Mutating a nanobody against a putative bacterial tRNA methyltransferase

The target is a putative bacterial tRNA (adenine(37)-N6)-methyltransferase, possibly a single domain of it. The binder is a nanobody (VHH).

Target sequence: MNNEFFTIRPIGYMRHNHSEIPRHCSVSNLEAEIIINKEYLLGIRDIKSGDIINVLFYFHNSPSFTPEKLIAKPPHLGEERGVFSTCSPVRPNPIGFSTVEVVDVIDNIIRIKHVDMIDGTPVIDIKPYVPFQKT

Starting binder: QVQLAESGGGLVQPGGSLRLSCSASGGFDDIPYMGWYRQAPGKQRELVASIFNIDDGLTNYADSVKGRFTISRDNVEKRVYLEMNNLKPEDTAVYYCNALRGITNYWGQGTQVTVSS

Here is the predicted structure of the unmutated complex.
Amino acid sequence: MNNEFFTIRPIGYMRHNHSEIPRHCSVSNLEAEIIINKEYLLGIRDIKSGDIINVLFYFHNSPSFTPEKLIAKPPHLGEERGVFSTCSPVRPNPIGFSTVEVVDVIDNIIRIKHVDMIDGTPVIDIKPYVPFQKT
Amino acid sequence: QVQLAESGGGLVQPGGSLRLSCSASGGFDDIPYMGWYRQAPGKQRELVASIFNIDDGLTNYADSVKGRFTISRDNVEKRVYLEMNNLKPEDTAVYYCNALRGITNYWGQGTQVTVSS
Repeated sequence: MNNEFFTIRPIGYMRHNHSEIPRHCSVSNLEAEIIINKEYLLGIRDIKSGDIINVLFYFHNSPSFTPEKLIAKPPHLGEERGVFSTCSPVRPNPIGFSTVEVVDVIDNIIRIKHVDMIDGTPVIDIKPYVPFQKT
Repeated sequence: QVQLAESGGGLVQPGGSLRLSCSASGGFDDIPYMGWYRQAPGKQRELVASIFNIDDGLTNYADSVKGRFTISRDNVEKRVYLEMNNLKPEDTAVYYCNALRGITNYWGQGTQVTVSS
């Protein structure tokens, strides 16, 4: 079967020295820095302290995916779930998604809190947090 | 394809020094992140130091080694070094070189560092 491929380049990399990383940003109090490649510097010009942003990243340390991993067992649930109903890093495209708060921005460095990814994690993209509007 | 090779490990007395070296073949200049990690028996692999080639070689250090270890990058020799000074028994571990090119993660085979009387 012919498979389509896409080229994605990181816009930057995560930097911190924490030895333990929480499993999810919702329970993290850890701070870290996103080091943005300077060629993308203009893209972060309007990011500021207090912003809530979504960070898309790559689980670069994730084990290879196999079809058996379409079913995951999250540690905190004690039951199996389809992988797309989990945040498991072992998935067909090991893309992570975390909502974090911006502490400050200095030049090409975005300091955030609620980090849930390891040092060196490639950052694919950043988007503003837009809450679902209930009507 | 990046291939990493570590060297410089060995046996040293407490208070001694070692210099670890990591060579990277297959496009050293295009590697934005390199680091040293270590793993002691029965423990998880942990960050020791990292260096980013994005912003004038920004460095990062684990609290346990800050002030004693120095990471550096030599673009002429195509190597990353870890200068380890004032070594302590708790620094005993296998030290691994790590590199990221794009989203691809590369590891060396490791070099043993033993700090013992």

Numbering is sequential along each chain and follows no antibody scheme. The target site combines strand residues, including Y13, R15, I35, Y58, G120 and P122, with loop residues, including P10, N17, N37, K38, H60, N61 and D119. Every structure and every effect on binding described here comes from computation, not experiment. All mutations are in the binder, and each variant is compared with the parent, the best design up to that point.

Variant 1. P32S/Y33F/D55N/G102R, assessed against the target: a large predicted loss in affinity. In the parent, CDR1 P32 rests on target Y13, and Y33 hydrogen-bonds to target D119 while packing against D119 and G120. Phenylalanine lacks the hydroxyl for that bond, a plausible cost. The variant has no reliable pose, so its new contacts are unknown and the starting design stays the parent.

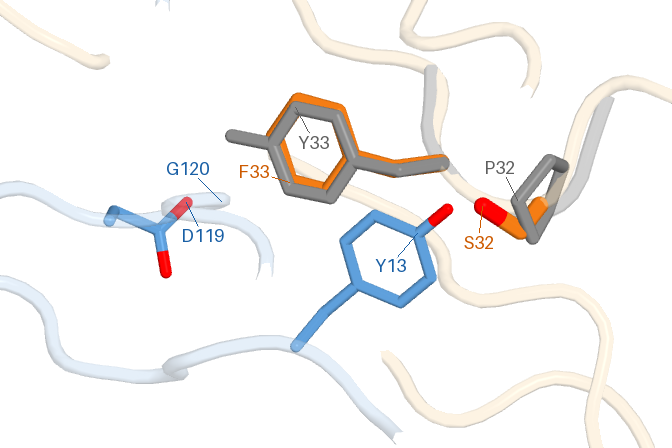
Y33F and P32S laid onto the parent's pose near target Y13, D119 and G120, with old side chains gray, new ones orange and target residues blue. Here and below, any dashes link polar atoms that lie close in one sampled model; only those that persist from model to model count as bonds in the text.

Variant 2. For P32A/Y33W/L58D/G102N, binding probably deteriorates sharply. No dependable pose emerges. Tryptophan keeps an aromatic ring at 33 but may be unable to reach target D119 as tyrosine does. L58D puts a charge where CDR2 brushes the nonpolar target residues I35 and I109, and G102N adds a side chain where the CDR3 backbone bonds to target Y13.

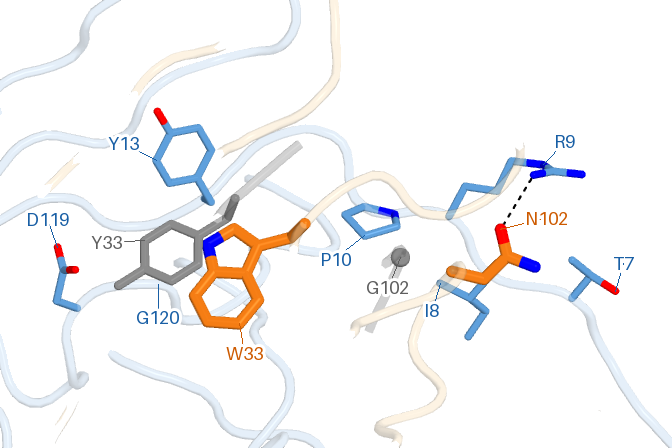
G102N and Y33W near target P10, Y13, D119 and G120.

Variant 3. Benchmarked against the parent, P32I/F52Y/L100S/G102R ranks far lower for predicted binding. Parent residues P32, F52, L100 and G102 all touch target Y13, so its surroundings change from four directions at once. L100S also removes a nonpolar side chain from target H60 and G120. The pose is uncertain, and no single mutation can be blamed.

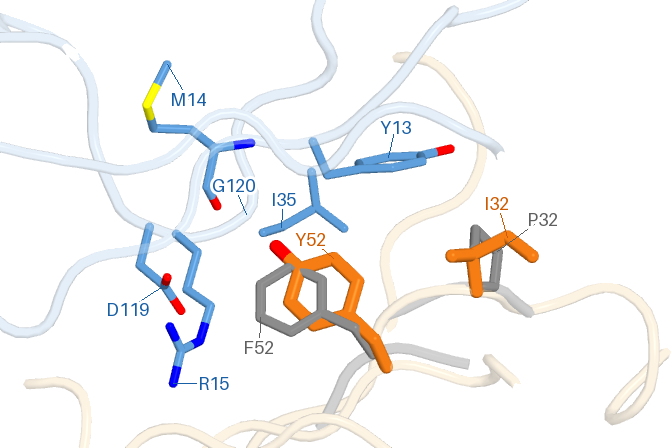
F52Y and P32I laid onto the parent's pose near target Y13, R15 and D119.

Variant 4. Y33D/S50T/F52M/I54V gives a large predicted drop in affinity. Binder Y33 and S50 both hydrogen-bond to target D119, and an aspartate at 33 would face it with a like charge. F52M and I54V reduce the CDR2 surface covering target Y13 and its neighbors. Both effects may contribute, though the complex cannot be modelled reliably.

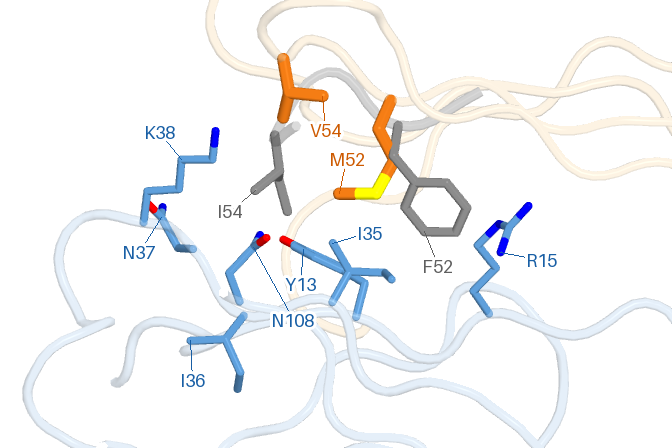
F52M and I54V laid onto the parent's pose near target Y13, R15, I35 and N37.

Variant 5. With P32K/D56E/G57S/I103L, binding probably improves greatly. D56 only grazes target K38, whereas the longer E56 forms a salt bridge with it. Binder D55 trades its own bridge for a hydrogen bond to the K38 backbone and no longer sits close to the like charge of target D107. K32 still packs on target Y13, L103 keeps the contacts with target P10, Y58 and P122, and S57 makes no lasting contact. The backbone bond from binder G102 to target Y13 disappears. The rearranged charges are a plausible source of the gain, but no mutation is isolated. All four carry forward into the new parent.

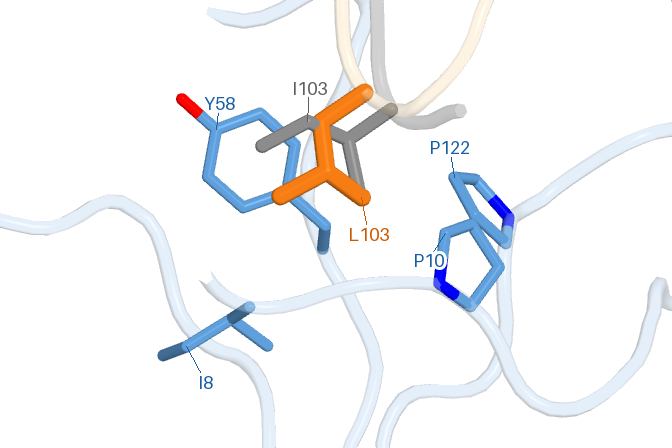
I103L near target I8, P10, Y58 and P122.

Variant 6. Compared with the parent, F52Y/D55N/L58I/L100I ranks higher for predicted binding. Y52 gives up packing on target Y13 and M14, keeps R15 and I35, and adds a hydrogen bond to D119, whose carboxylate suits a hydroxyl donor. N55 retains the contacts with target K38 and also bonds to N37, as an amide that can both donate and accept. I58 reaches target R15 as well as I35. I100 lies against target H60 and G120, where leucine touched Y13, H60 and P122. F52Y and D55N also appear in variants 3 and 1, so their value may depend on the accompanying residues. This variant becomes the parent.

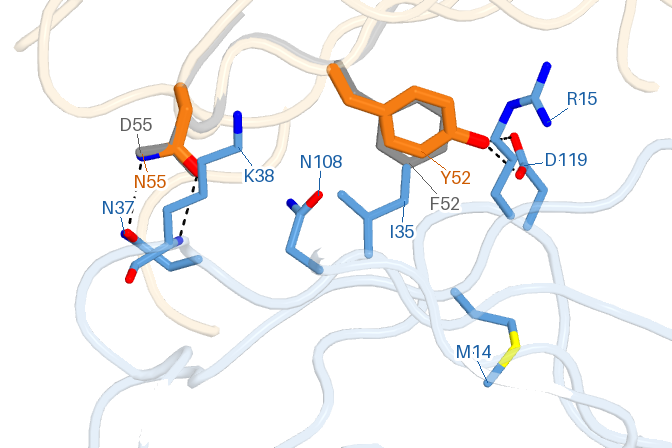
F52Y and D55N near target R15, N37, K38 and D119.

Variant 7. Y52F/I54V/N55D/E56P, assessed against the target: a large predicted loss in affinity. F52 regains target Y13 and M14 but loses the bond to D119. The shorter V54 keeps only target I35, letting go of Y13 and N37. Neither D55 nor P56 holds a steady contact, so their links to target N37 and K38 vanish. New contacts from binder I58 to target I109, and from I100 and G102 to target Y13, apparently do not compensate. Variant 6 remains the parent.

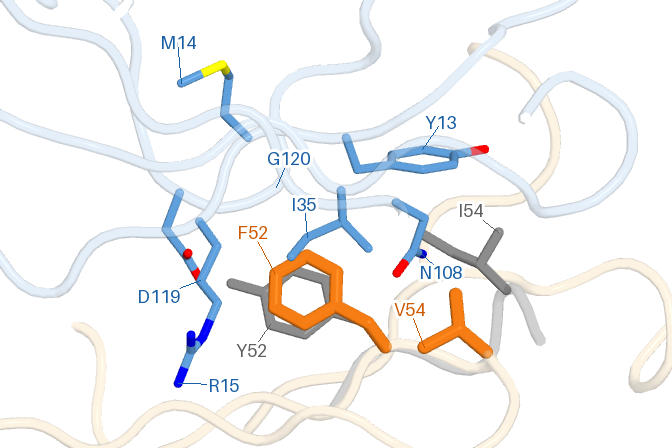
Y52F and I54V near target Y13, M14, I35 and D119.

Variant 8. For Y52K/N55L/I58W/L103I, binding probably weakens greatly. No trustworthy pose is found. Lysine at 52 could in principle pair with target D119, but it replaces a ring packed against the positively charged target R15. The leucine side chain at 55 cannot hydrogen-bond, and tryptophan at 58 may crowd target R15 and I35. L103I merely restores a starting residue.

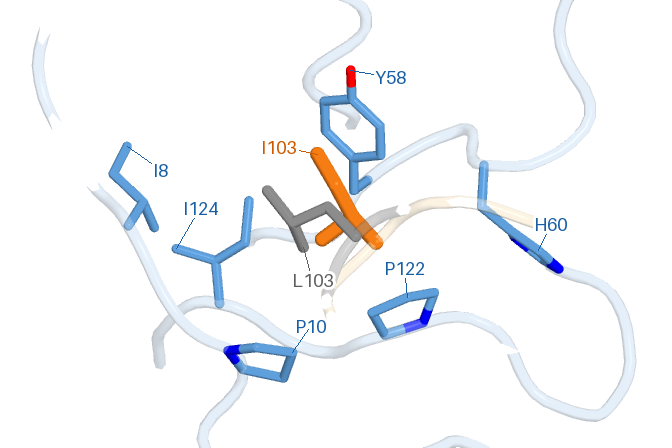
L103I laid onto the parent's pose near target P10, Y58 and P122.

Variant 9. Against the parent, Y52N/T59I/L103P/N105P ranks far lower for predicted binding. Y52N removes the ring from target R15 and I35, while T59I alters a residue whose backbone bonds to R15. The two prolines may distort CDR3, where L103 packs on target P10, Y58 and P122 and N105 bonds to target N61. Without a settled pose, these remain inferences.

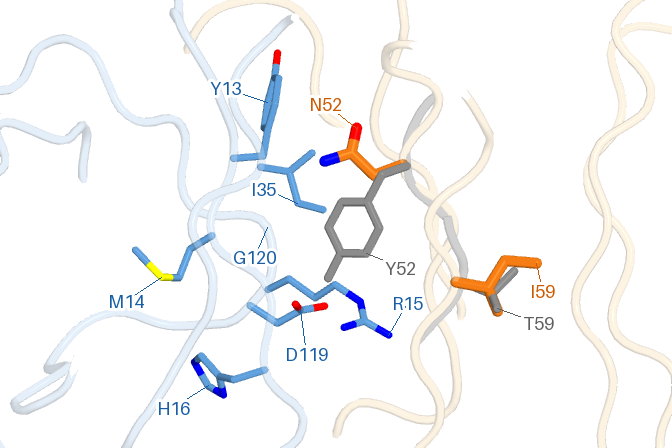
Y52N and T59I laid onto the parent's pose near target R15, I35 and D119.

Variant 10. Y52F/I54V/N55D/E56D brings a large predicted fall in affinity. It differs from variant 7 only at 56, so proline is not needed for the loss. F52 again lacks the bond to target D119, and V54 holds target I35 and N37 but not Y13. D55 bridges to target K38 in place of its hydrogen bonds, while D56 makes no steady contact. Binder G102 regains its bond to target Y13. A salt bridge to K38 from 55 seems insufficient to replace the parent's network.

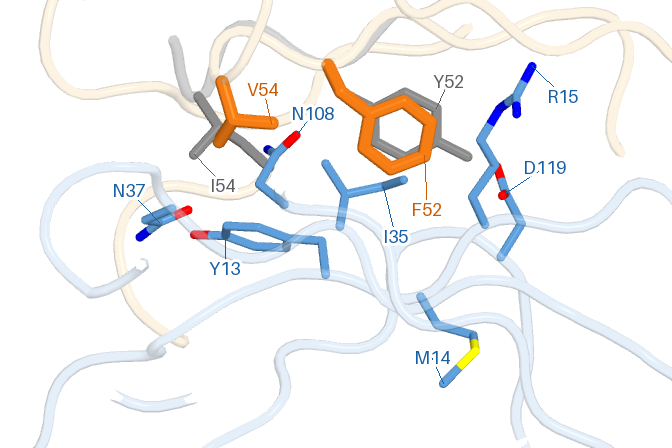
Y52F and I54V near target Y13, I35, N37 and D119.

Variant 11. With Y52W/I54N/N55E/N105L, binding probably deteriorates sharply. Its placement on the target is uncertain. Tryptophan removes the hydroxyl that bonds to target D119, and asparagine at 54 puts a polar group against target Y13 and I35. N55E and N105L remove the amides bonded to target N37 and N61, respectively. Any of these could be costly.

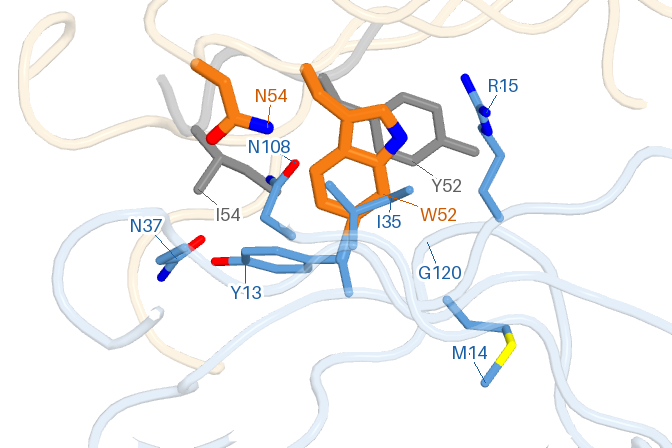
Y52W and I54N near target Y13, R15, I35 and N37.

Variant 12. Benchmarked against the parent, Y33W/I58A/G102D/L103M ranks far lower for predicted binding. There is no reliable pose. Besides disturbing the link from Y33 to target D119, the variant shortens the side chain covering target R15 and I35. G102D introduces a charge near target P10, Y13 and P122, a largely nonpolar patch, and L103M puts a more flexible chain beside it.

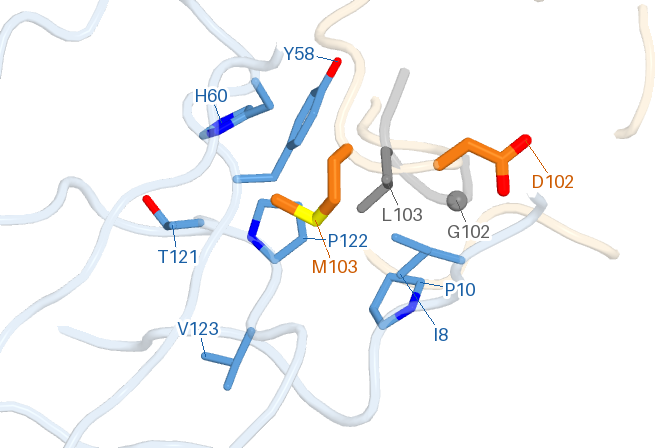
L103M and G102D laid onto the parent's pose near target P10, Y58 and P122.

Variant 13. Y33K/I58W/I100L/L103F, assessed against the target: a large predicted loss in affinity. The model gives no firm binding mode. Lysine offers target D119 an opposite charge but lacks the flat ring that lies on D119 and G120. Tryptophan at 58 and phenylalanine at 103 may be too bulky for sites filled by branched aliphatic chains. I100L restores the leucine of earlier parents.

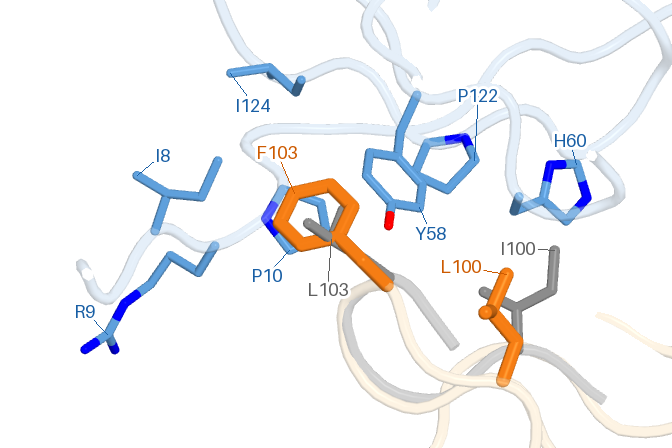
L103F and I100L near target P10, Y58, H60 and P122.

Variant 14. For K32Y/Y52E/N55G/G102M, binding probably weakens greatly. Glutamate at 52 would put a negative charge where tyrosine bonds to target D119, and glycine at 55 has no side chain to offer target N37 or K38. K32Y and G102M add bulk near target Y13. The pose is unresolved, so these effects cannot be separated.

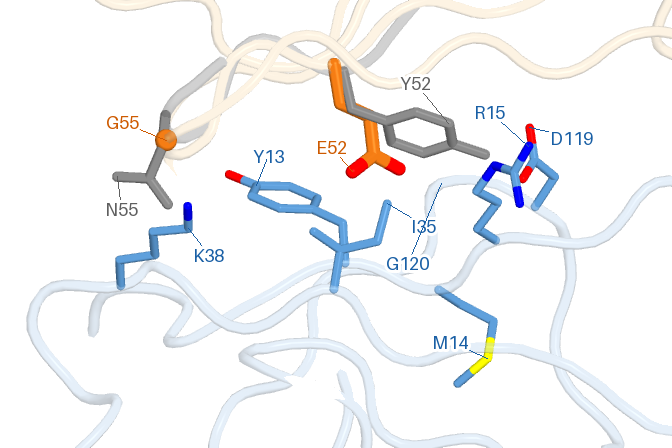
Y52E and N55G laid onto the parent's pose near target R15, K38 and D119.

Variant 15. Compared with the parent, Y33K/I54T/E56G/I100L ranks far lower for predicted binding. No convincing pose results. Y33K and I100L change both side chains resting on target G120. Threonine at 54 offers less nonpolar surface to target Y13 and I35, and E56G deletes the carboxylate paired with target K38. Several contacts are likely weakened together.

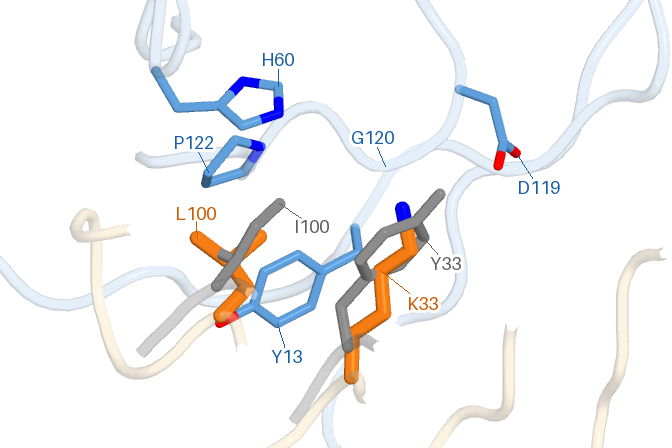
I100L and Y33K near target Y13, H60, D119 and G120.

Variant 16. Y33H/Y52K/I100L/L103F gives a large predicted drop in affinity. Both tyrosines bonded to target D119 are replaced. Histidine and lysine can donate hydrogen bonds, but perhaps not with the same reach and packing. In CDR3, the side chains against target H60 and Y58 change shape as well. The pose is too uncertain to show which change matters most.

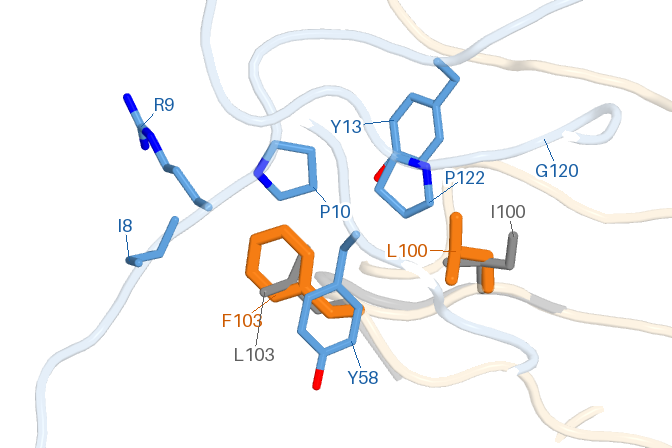
L103F and I100L laid onto the parent's pose near target P10, Y58, G120 and P122.

Variant 17. With Y33W/E56N/I58N/G102S, binding probably deteriorates sharply. As with the other Y33W variants, no dependable pose emerges. E56N removes the charge paired with target K38, and I58N makes the contact with target I35 polar, both plausible costs. G102 touches the target only lightly, so its contacts say little about serine there.

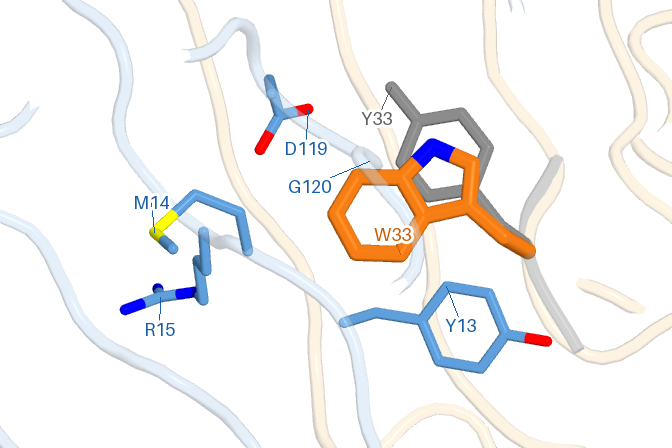
Y33W laid onto the parent's pose near target Y13, D119 and G120.

Variant 18. Against the parent, Y33D/Y52I/L103I/N105D ranks far lower for predicted binding. Target D119 loses both tyrosine partners and would gain a negatively charged neighbor at 33. N105D also changes the amide bonded to target N61 into a carboxylate, while L103I is a reversion. Disruption around D119 is a reasonable explanation, though no reliable pose supports it.

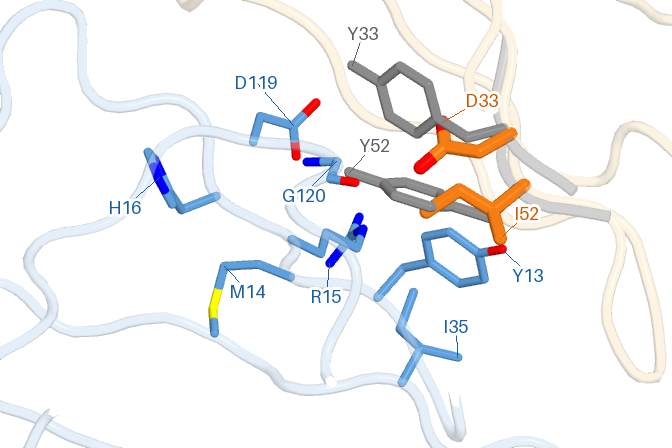
Y52I and Y33D laid onto the parent's pose near target R15, I35 and D119.

The best design is variant 6, which carries P32K, F52Y, D55N, D56E, G57S, L58I, L100I and I103L. It has a confidently modelled interface and is predicted to bind far better than the starting design.

Final binder: QVQLAESGGGLVQPGGSLRLSCSASGGFDDIKYMGWYRQAPGKQRELVASIYNINESITNYADSVKGRFTISRDNVEKRVYLEMNNLKPEDTAVYYCNAIRGLTNYWGQGTQVTVSS

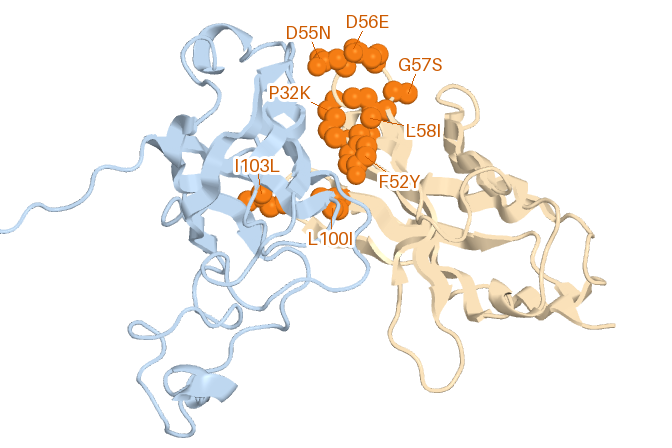
The whole final complex, with the target pale blue, the binder pale orange and side chains that differ from the start as orange spheres.

The predictions favor a binder that surrounds target D119 with neutral hydrogen-bond donors: Y33, S50, Y52 and framework N60, with L47 packed alongside. Tyrosine seems to suit 33 and 52 because it supplies both a hydroxyl and a packing surface. At target N37 and K38, the favored pairing is an amide at binder 55 and the longer acid, glutamate, at 56.

Around these polar contacts, the models favor branched nonpolar side chains: I54 on target Y13 and I35, I58 on target R15 and I35, I100 on target H60 and G120, and L103 on target P10, Y58 and P122. Binder T59, Y61 and D63 add hydrogen bonds to target R15 and N17, while N105 and W107 bond to target N61. The bond from binder G102 to target Y13 appears dispensable.

The predictions disfavor replacing either tyrosine, placing acids beside target D119, shrinking I54, removing E56, and putting large rings at 58 or 103. Because every variant changes four residues, these preferences describe combinations and do not establish the effect of any single mutation.